A binder for this site on the type II restriction endonuclease subunit S, a bacterial protein, faced a problem of mixed chemistry: it had to cover aromatic and aliphatic side chains on helices and strands while accommodating charged neighbors and an exposed chain end. Every structure and binding outcome here came from a predictive model, and none from an assay.

Target: MQWKEFYFADIFKEIKRGKRLIKDDQIQGKTPYVSSSAFNNGVDNFIDNYENVRKFSDCISLANSGSVGSAFFHSYEFIASDHVTQLIQPKFSKYIYLFLLPIIARLSEKYSFNREINDKRIKREKLLLPMDTKGNPNWQFMENYTRNIEYKKISNAVDYYQKKIK

Starting nanobody: QVQLQESGGGLVQAGGSLRLSCAASGNTSSIAYMGWYRQAPGKEREFVAGILAEFLEYADSVKGRFTISRDNAKNTVYLQMNSLKPEDTAVYYCAAVTLYQGKLYWGQGTQVTVSS

Predicted starting complex, target first:
């Protein structure tokens, strides 16, 4: 397979920051509130706000400040703070997002607490990905690879628990 | 930093065999992909064979003749080349990808010459 660097803007259809919502304005509820935390899938609270917020689903959140480079995949609807940037490609399966996630997380090696991943900097960022014969990212290989990893983890867990039952 | 050292090239008669080795050193735990590429005089570098975890891939021109394998304990990838043809004559390069660091590394290359 060939390998090529691809810009974030060529991978994701939309790259969009969340919106600031201070704690005093947060209304308790059921919707996950995603911030720049490195823990709990980035979820900082559960809120019921629907005005002055930005909602997202089925995408990656990337911490642009705080725990810079922390990245999570969200298969659910959530509200995002201005400290996270959403990476959105509606055509991706979860497996494509999961393939990309650890690669995107490498940005924590490039940035410190004093350096944000602002909109100008994210436009300069590239990912080294397997390339198809047409010069595009090899999405089918990335999906197959990630599906195979998930299958092996399940099989190893079954084998482990079967040995323990004996 | 990853460093790659190829070995095993040389001159061989058509129909013969060679085994190439590529030893990786440095930050080898970060290597996800290793592959072989070749460049004949006046041509662009082309893919030959690659390995990522248990996924193996071959160029159509070498399928059934070449076999890629890996020894993770030695951080070494091998290319067994059988039924060699004059058109296999090239400099063979080892490549490694540190997927999470986003780096592509190349070896210096080893010459393979297949005489008729």
């Amino acid at each position: 397979m060939q390998w090529k660097e691809f810009y974030f803007a060529d991978i994701f259809k939309e790259i969009k920051r969340g919106k600031r919502l201070i704690k005093d304005d947060q209304i308790q509820g059921k919707t996950p509130y995603v911030s720049s935390s490195a823990f709990n899938n980035g979820v900082d609270n559960f809120i019921d706000n629907y005005e002055n917020v930005r909602k997202f689903s089925d995408c990656i959140s990337l911490a642009n400040s705080g725990s810079v480079g922390s990245a999570f995949f969200h298969s659910y609807e959530f509200i995002a703070s201005d400290h996270v940037t959403q990476l959105i490609q509606p055509k991706f399966s979860k497996y494509i997002y999961l393939f990309l996630l650890p690669i995107i997380a490498r940005l924590s090696e490039k940035y410190s607490f004093n350096r944000e991943i602002n909109d100008k900097r994210i436009k300069r960022e590239k990912l080294l990905l397997p390339m198809d014969t047409k010069g595009n990212p090899n999405w089918q290989f990335m999906e197959n690879y990630t599906r195979n990893i998930e299958y092996k983890k399940i099989s190893n867990a079954v084998d482990y628990y079967q040995k323990k039952i004996k | 930093q990853v460093q790659l050292q190829e070995s095993g090239g040389g001159l061989v008669q058509a129909g013969g065999s060679l085994r190439l080795s590529c030893a990786a050193s440095g930050n080898t735990s970060s290597i996800a992909y290793m592959g072989w590429y070749r460049q004949a005089p006046g041509k662009e570098r082309e893919f030959v064979a690659g390995i990522l975890a248990e996924f193996l891939e071959y160029a159509d021109s070498v399928k059934g003749r070449f076999t890629i394998s890996r020894d993770n304990a030695k951080n070494t990838v091998y290319l067994q080349m059988n039924s060699l043809k004059p058109e296999d004559t090239a400099v063979y390069y080892c490549a490694a990808v540190t997927l999470y660091q986003g780096k592509l590394y190349w070896g210096q290359g080893t010459q393979v010459t297949v005489s008729s």

Numbering runs sequentially along each chain, without an antibody scheme. All edits were in the nanobody, and each mutant was made from and compared with the incumbent, the best design up to that point.

## Mutant 1: Leu52Asp

Leu52Asp was predicted to be very harmful. In CDR2, the leucine had rested against the target's Phe141 and Tyr145, whereas the mutant had no reliable pose. Burying a carboxylate against these rings probably cost hydration with little in return.

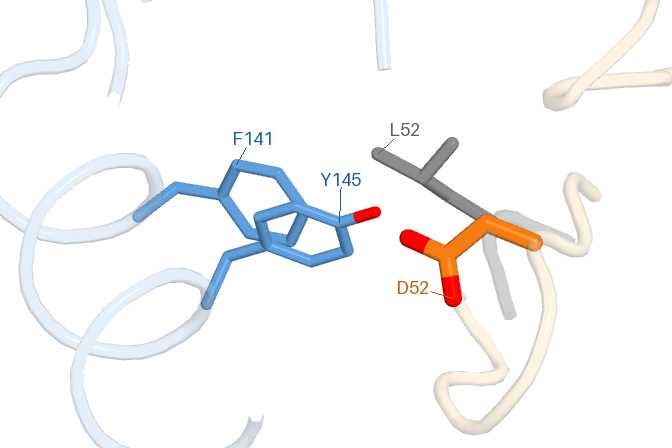
Leu52Asp overlaid on the earlier pose near Phe141 and Tyr145, with the old side chain gray, the new one orange and target residues blue. Each close-up shows one of several predicted models, with close polar atoms joined by dashes; the text counts only contacts that most of the models share.

## Mutant 2: Tyr33Gly

The calculation strongly disfavored Tyr33Gly. This CDR1 tyrosine had covered the target's Met1 and Trp3. Glycine left no side chain to do so, which may explain why the mutant could not be placed with confidence.

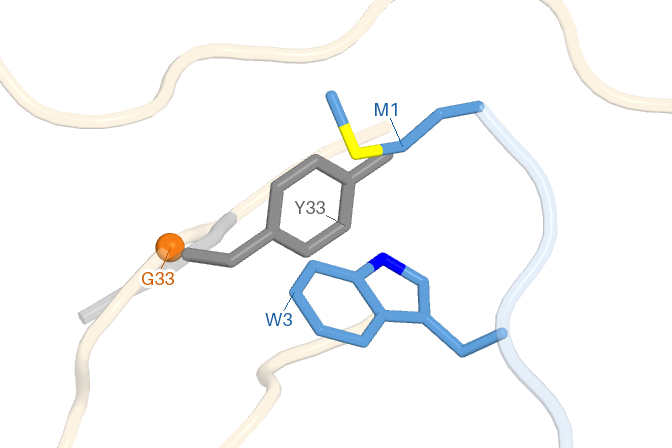
Tyr33Gly overlaid on the earlier pose near the target's Met1 and Trp3.

## Mutant 3: Tyr33Asn and Glu54Trp

Together, Tyr33Asn and Glu54Trp were predicted to impair binding severely. They removed both the ring beside the target's Met1 and Trp3 and the CDR2 salt bridge to its Lys152. No dependable pose emerged, and the two effects could not be separated.

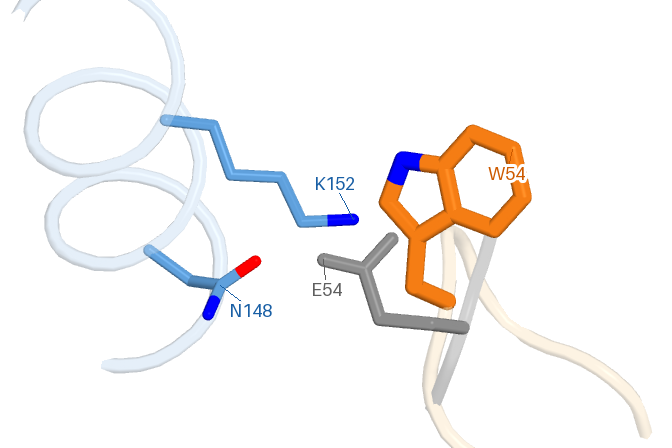
Glu54Trp overlaid on the earlier pose near the target's Asn148 and Lys152.

## Mutant 4: Tyr33Trp

Tyr33Trp was expected to hurt, though less than glycine. The pose was again uncertain. Aromatic character alone seemed insufficient against the target's Met1 and Trp3, perhaps because the larger indole fitted poorly.

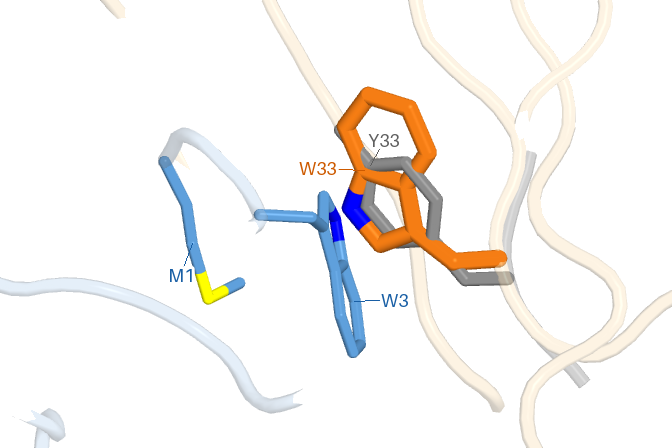
Tyr33Trp beside the target's Met1 and Trp3.

## Mutant 5: Tyr33Arg and Leu52Val

The pairing of Tyr33Arg with Leu52Val was computed to be highly unfavorable. It introduced a charge where tyrosine had met the target's Met1 and Trp3, and shortened the side chain facing its Phe141 and Tyr145. Either might have caused the loss of a credible pose.

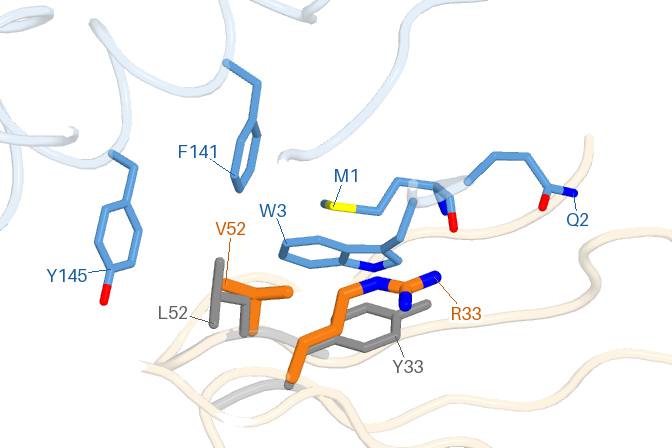
Tyr33Arg and Leu52Val overlaid on the earlier pose near the target's Met1, Gln2, Trp3, Phe141 and Tyr145.

## Mutant 6: Tyr33Phe

Tyr33Phe was predicted to be harmful. Phenylalanine still lay against the target's Met1 and Trp3, so the contacts did not explain the decline. Since only the hydroxyl was missing, that group apparently mattered along with the ring's size and shape.

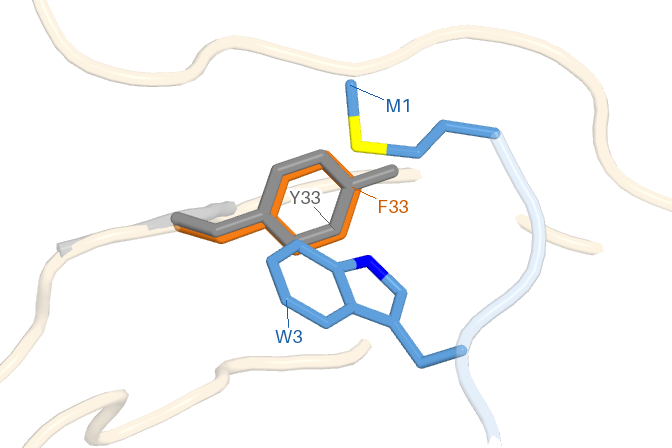
Tyr33Phe beside the target's Met1 and Trp3.

## Mutant 7: Phe55Leu

Phe55Leu was disfavored by the calculation. In CDR2, phenylalanine had spanned the target's Phe141, Tyr145 and Asn148, while leucine no longer reached Phe141. A broad, flat ring probably covered this helix face better than a branched chain.

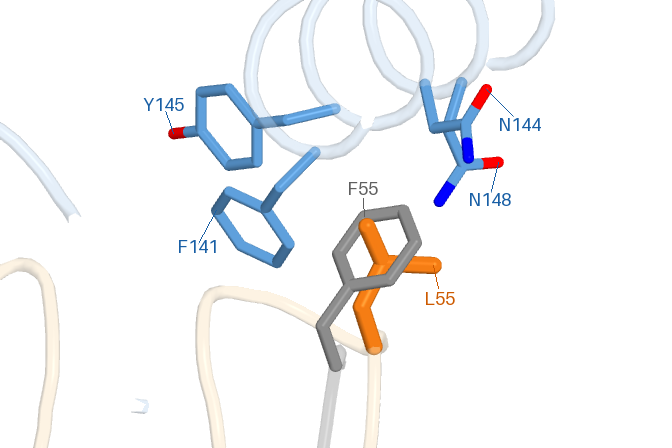
Phe55Leu beside the target's Phe141, Asn144, Tyr145 and Asn148.

## Mutant 8: Glu57Tyr

Glu57Tyr was predicted to improve binding, and the mutant became the incumbent. This CDR2 position gave up a hydrogen bond to the backbone of the target's Met1, but still lay against that residue and now reached Phe141. Nearby, the binder's Ala53 gained contact with the target's Tyr145, while the binder's Phe55 left Phe141. The added nonpolar contact plausibly outweighed the losses.

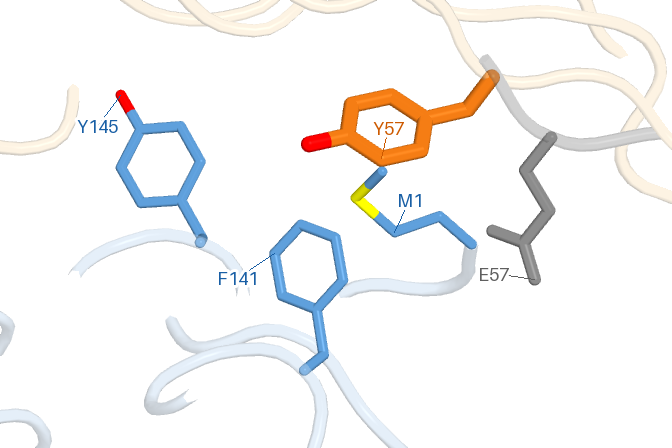
Glu57Tyr beside the target's Met1, Phe141 and Tyr145.

## Mutant 9: Phe55Tyr

Phe55Tyr was computed to be unfavorable. Tyrosine stayed on the target's Tyr145 and Asn148 and added a hydrogen bond to the Asn148 backbone, but lost the contact phenylalanine had by then made with Ile149. The polar gain apparently did not repay the reduced packing.

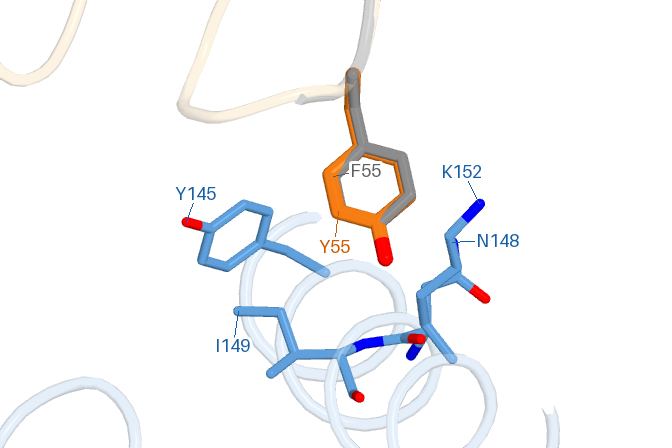
Phe55Tyr beside the target's Tyr145, Asn148, Ile149 and Lys152.

## Mutant 10: Glu54Tyr

Glu54Tyr was expected to hurt badly. Glutamate had both leaned on the target's Lys152 and formed a salt bridge with it, and the mutant had no trustworthy pose. This single edit suggested that a neutral ring could not replace the charge pairing.

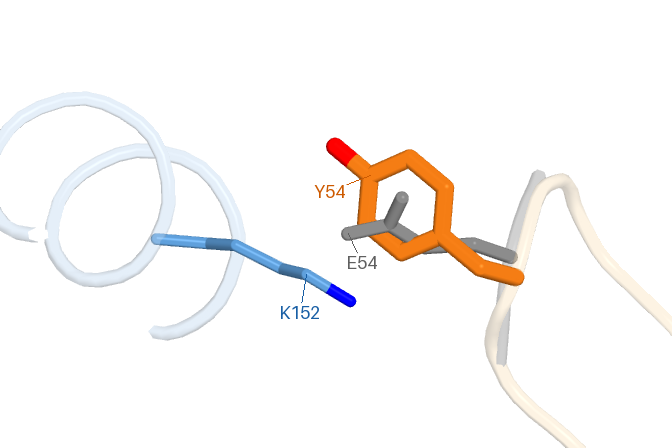
Glu54Tyr overlaid on the earlier pose near the target's Lys152.

## Mutant 11: Ala53Met and Gly102Leu

Combining Ala53Met with Gly102Leu was predicted to be very harmful. The alanine had sat against the target's Tyr145, and the CDR3 glycine had only grazed its Glu5, Arg106 and Leu128. Either enlargement could have crowded the interface, but the uncertain pose left the cause open.

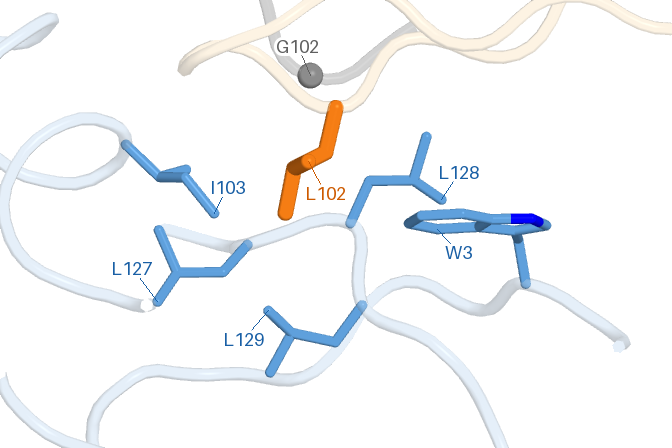
Gly102Leu overlaid on the earlier pose near the target's Trp3, Ile103, Leu127, Leu128 and Leu129.

## Mutant 12: Leu52Met

The calculation favored Leu52Met, which joined Tyr57 in a new incumbent. Methionine kept leucine's contacts with the target's Phe141 and Tyr145 and extended to Trp3 and Phe99. Its longer, flexible, nonpolar chain seemed to fill this aromatic cluster more completely.

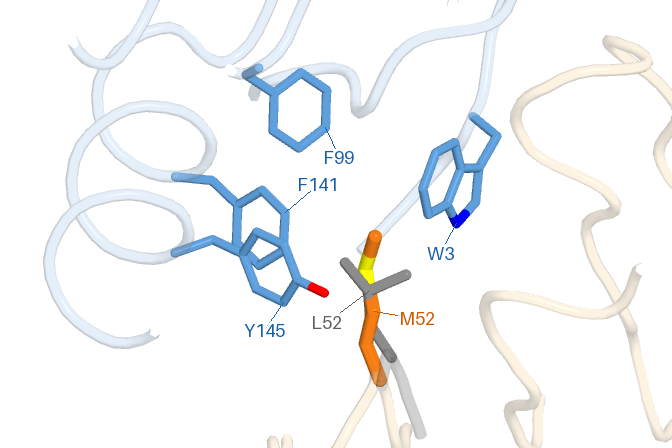
Leu52Met among the target's Trp3, Phe99, Phe141 and Tyr145.

## Mutant 13: Met52Leu and Tyr100Asp

Met52Leu with Tyr100Asp was predicted to impair binding greatly, and no reliable pose remained. The first edit merely restored the sequence of mutant 8, which had docked, so suspicion fell on the aspartate. It put a charge where the CDR3 tyrosine had covered the target's nonpolar Pro102 and Ile103.

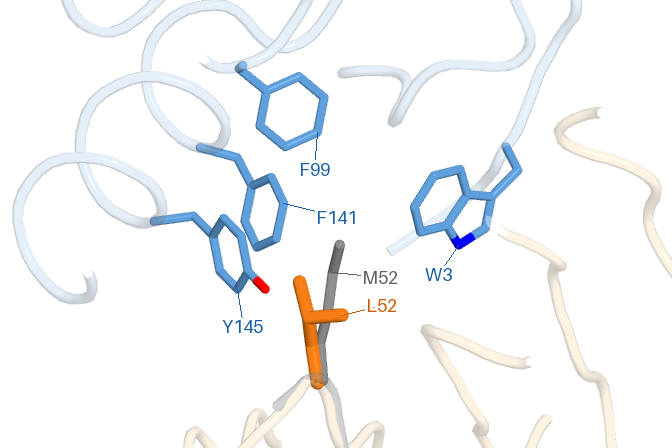
Met52Leu overlaid on the earlier pose near the target's Trp3, Phe99, Phe141 and Tyr145.

## Mutant 14: Tyr33Arg and Gly102Asp

Tyr33Arg and Gly102Asp were jointly computed to be highly unfavorable, leaving the pose unresolved. The ring on the target's Met1 and Trp3 was gone again, and an acid replaced the glycine that had brushed its Glu5 and Leu128. Lost packing and charge repulsion were both plausible, and neither was isolated.

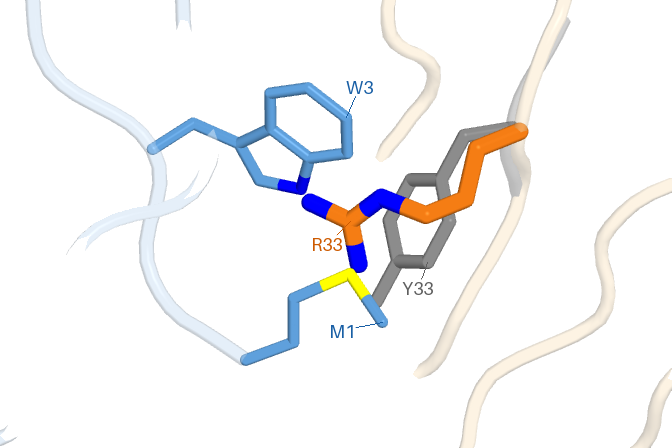
Tyr33Arg overlaid on the earlier pose near the target's Met1 and Trp3.

## Mutant 15: Phe55Glu

Phe55Glu was expected to hurt. Glutamate formed a salt bridge with the target's Lys152 but abandoned its Tyr145, Asn148 and Ile149, and the binder's Met52 lost touch with the target's Phe99. As with leucine and tyrosine, reduced packing was the likely cost.

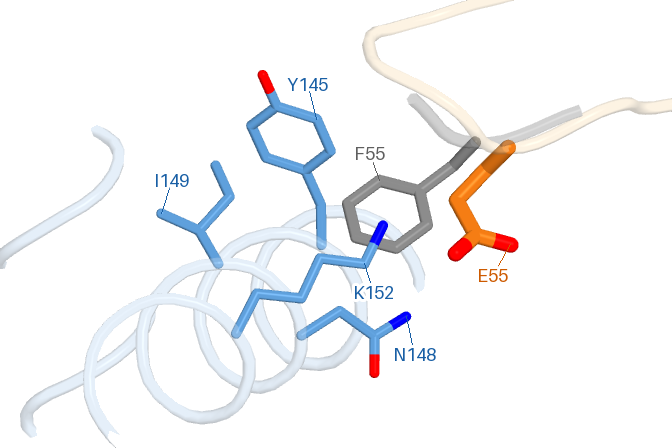
Phe55Glu beside the target's Tyr145, Asn148, Ile149 and Lys152.

## Mutant 16: Tyr57Glu and Gln101Arg

Tyr57Glu together with Gln101Arg was predicted to be helpful, and the mutant replaced the incumbent. Glu57 recovered its hydrogen bond to the target's Met1 backbone and gave up Phe141. In CDR3, glutamine had only skimmed the target's Arg106. Arginine lay along Ala105, Arg106 and Glu109, formed a salt bridge with Glu109, and made backbone hydrogen bonds involving Pro102 and Arg106.

Elsewhere, the binder's Tyr33 gained a hydrogen bond to the Met1 backbone, its Glu54 gained one to Asn148, and its Phe55 shifted from Ile149 back to Phe141. The binder's Tyr37 and Tyr100 lost packing against the target's Gln2 and Pro102, respectively. Arginine's reach and charge offered an attractive explanation, but it was never tested alone.

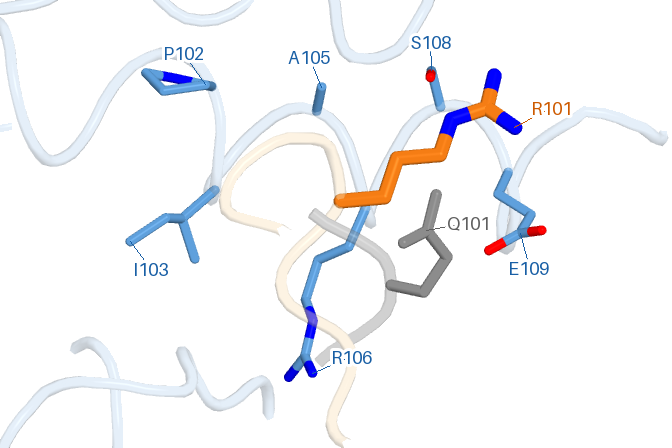
Gln101Arg beside the target's Pro102, Ile103, Ala105, Arg106, Ser108 and Glu109.

## What the target wanted

Mutant 16 was the best design overall, with a confidently modeled interface and far better predicted binding than the start. It differed only by Leu52Met and Gln101Arg.

Final nanobody: QVQLQESGGGLVQAGGSLRLSCAASGNTSSIAYMGWYRQAPGKEREFVAGIMAEFLEYADSVKGRFTISRDNAKNTVYLQMNSLKPEDTAVYYCAAVTLYRGKLYWGQGTQVTVSS

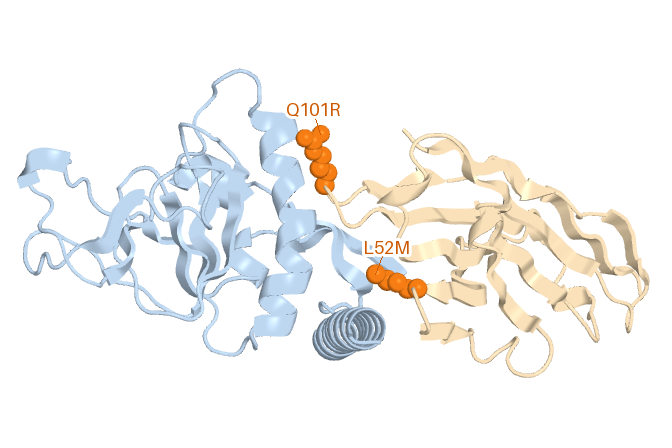
The final complex, with the target pale blue, the binder pale orange and side chains that differ from the start as orange spheres.

The predictions favored a close nonpolar fit at the center: methionine at binder position 52 within the aromatic cluster, phenylalanine at 55 along the helix, and tyrosine, hydroxyl included, at 33 against the target's Met1 and Trp3. The binder's Val97 and Leu99 added nonpolar contacts, and its framework Tyr37 and Phe47 held Met1, though none of these was varied.

Around that center, the calculations favored complementary charges: glutamate at 54 for the target's Lys152 and, less certainly, arginine at 101 for its Glu109. Position 57 accepted tyrosine or glutamate in different settings. The predictions argued against acids at 52, 55 and probably 100, against replacing Tyr33 or Glu54, and against trading packing at 55 for an extra polar bond. Larger residues at 53 and 102 fared poorly, but only in combined edits.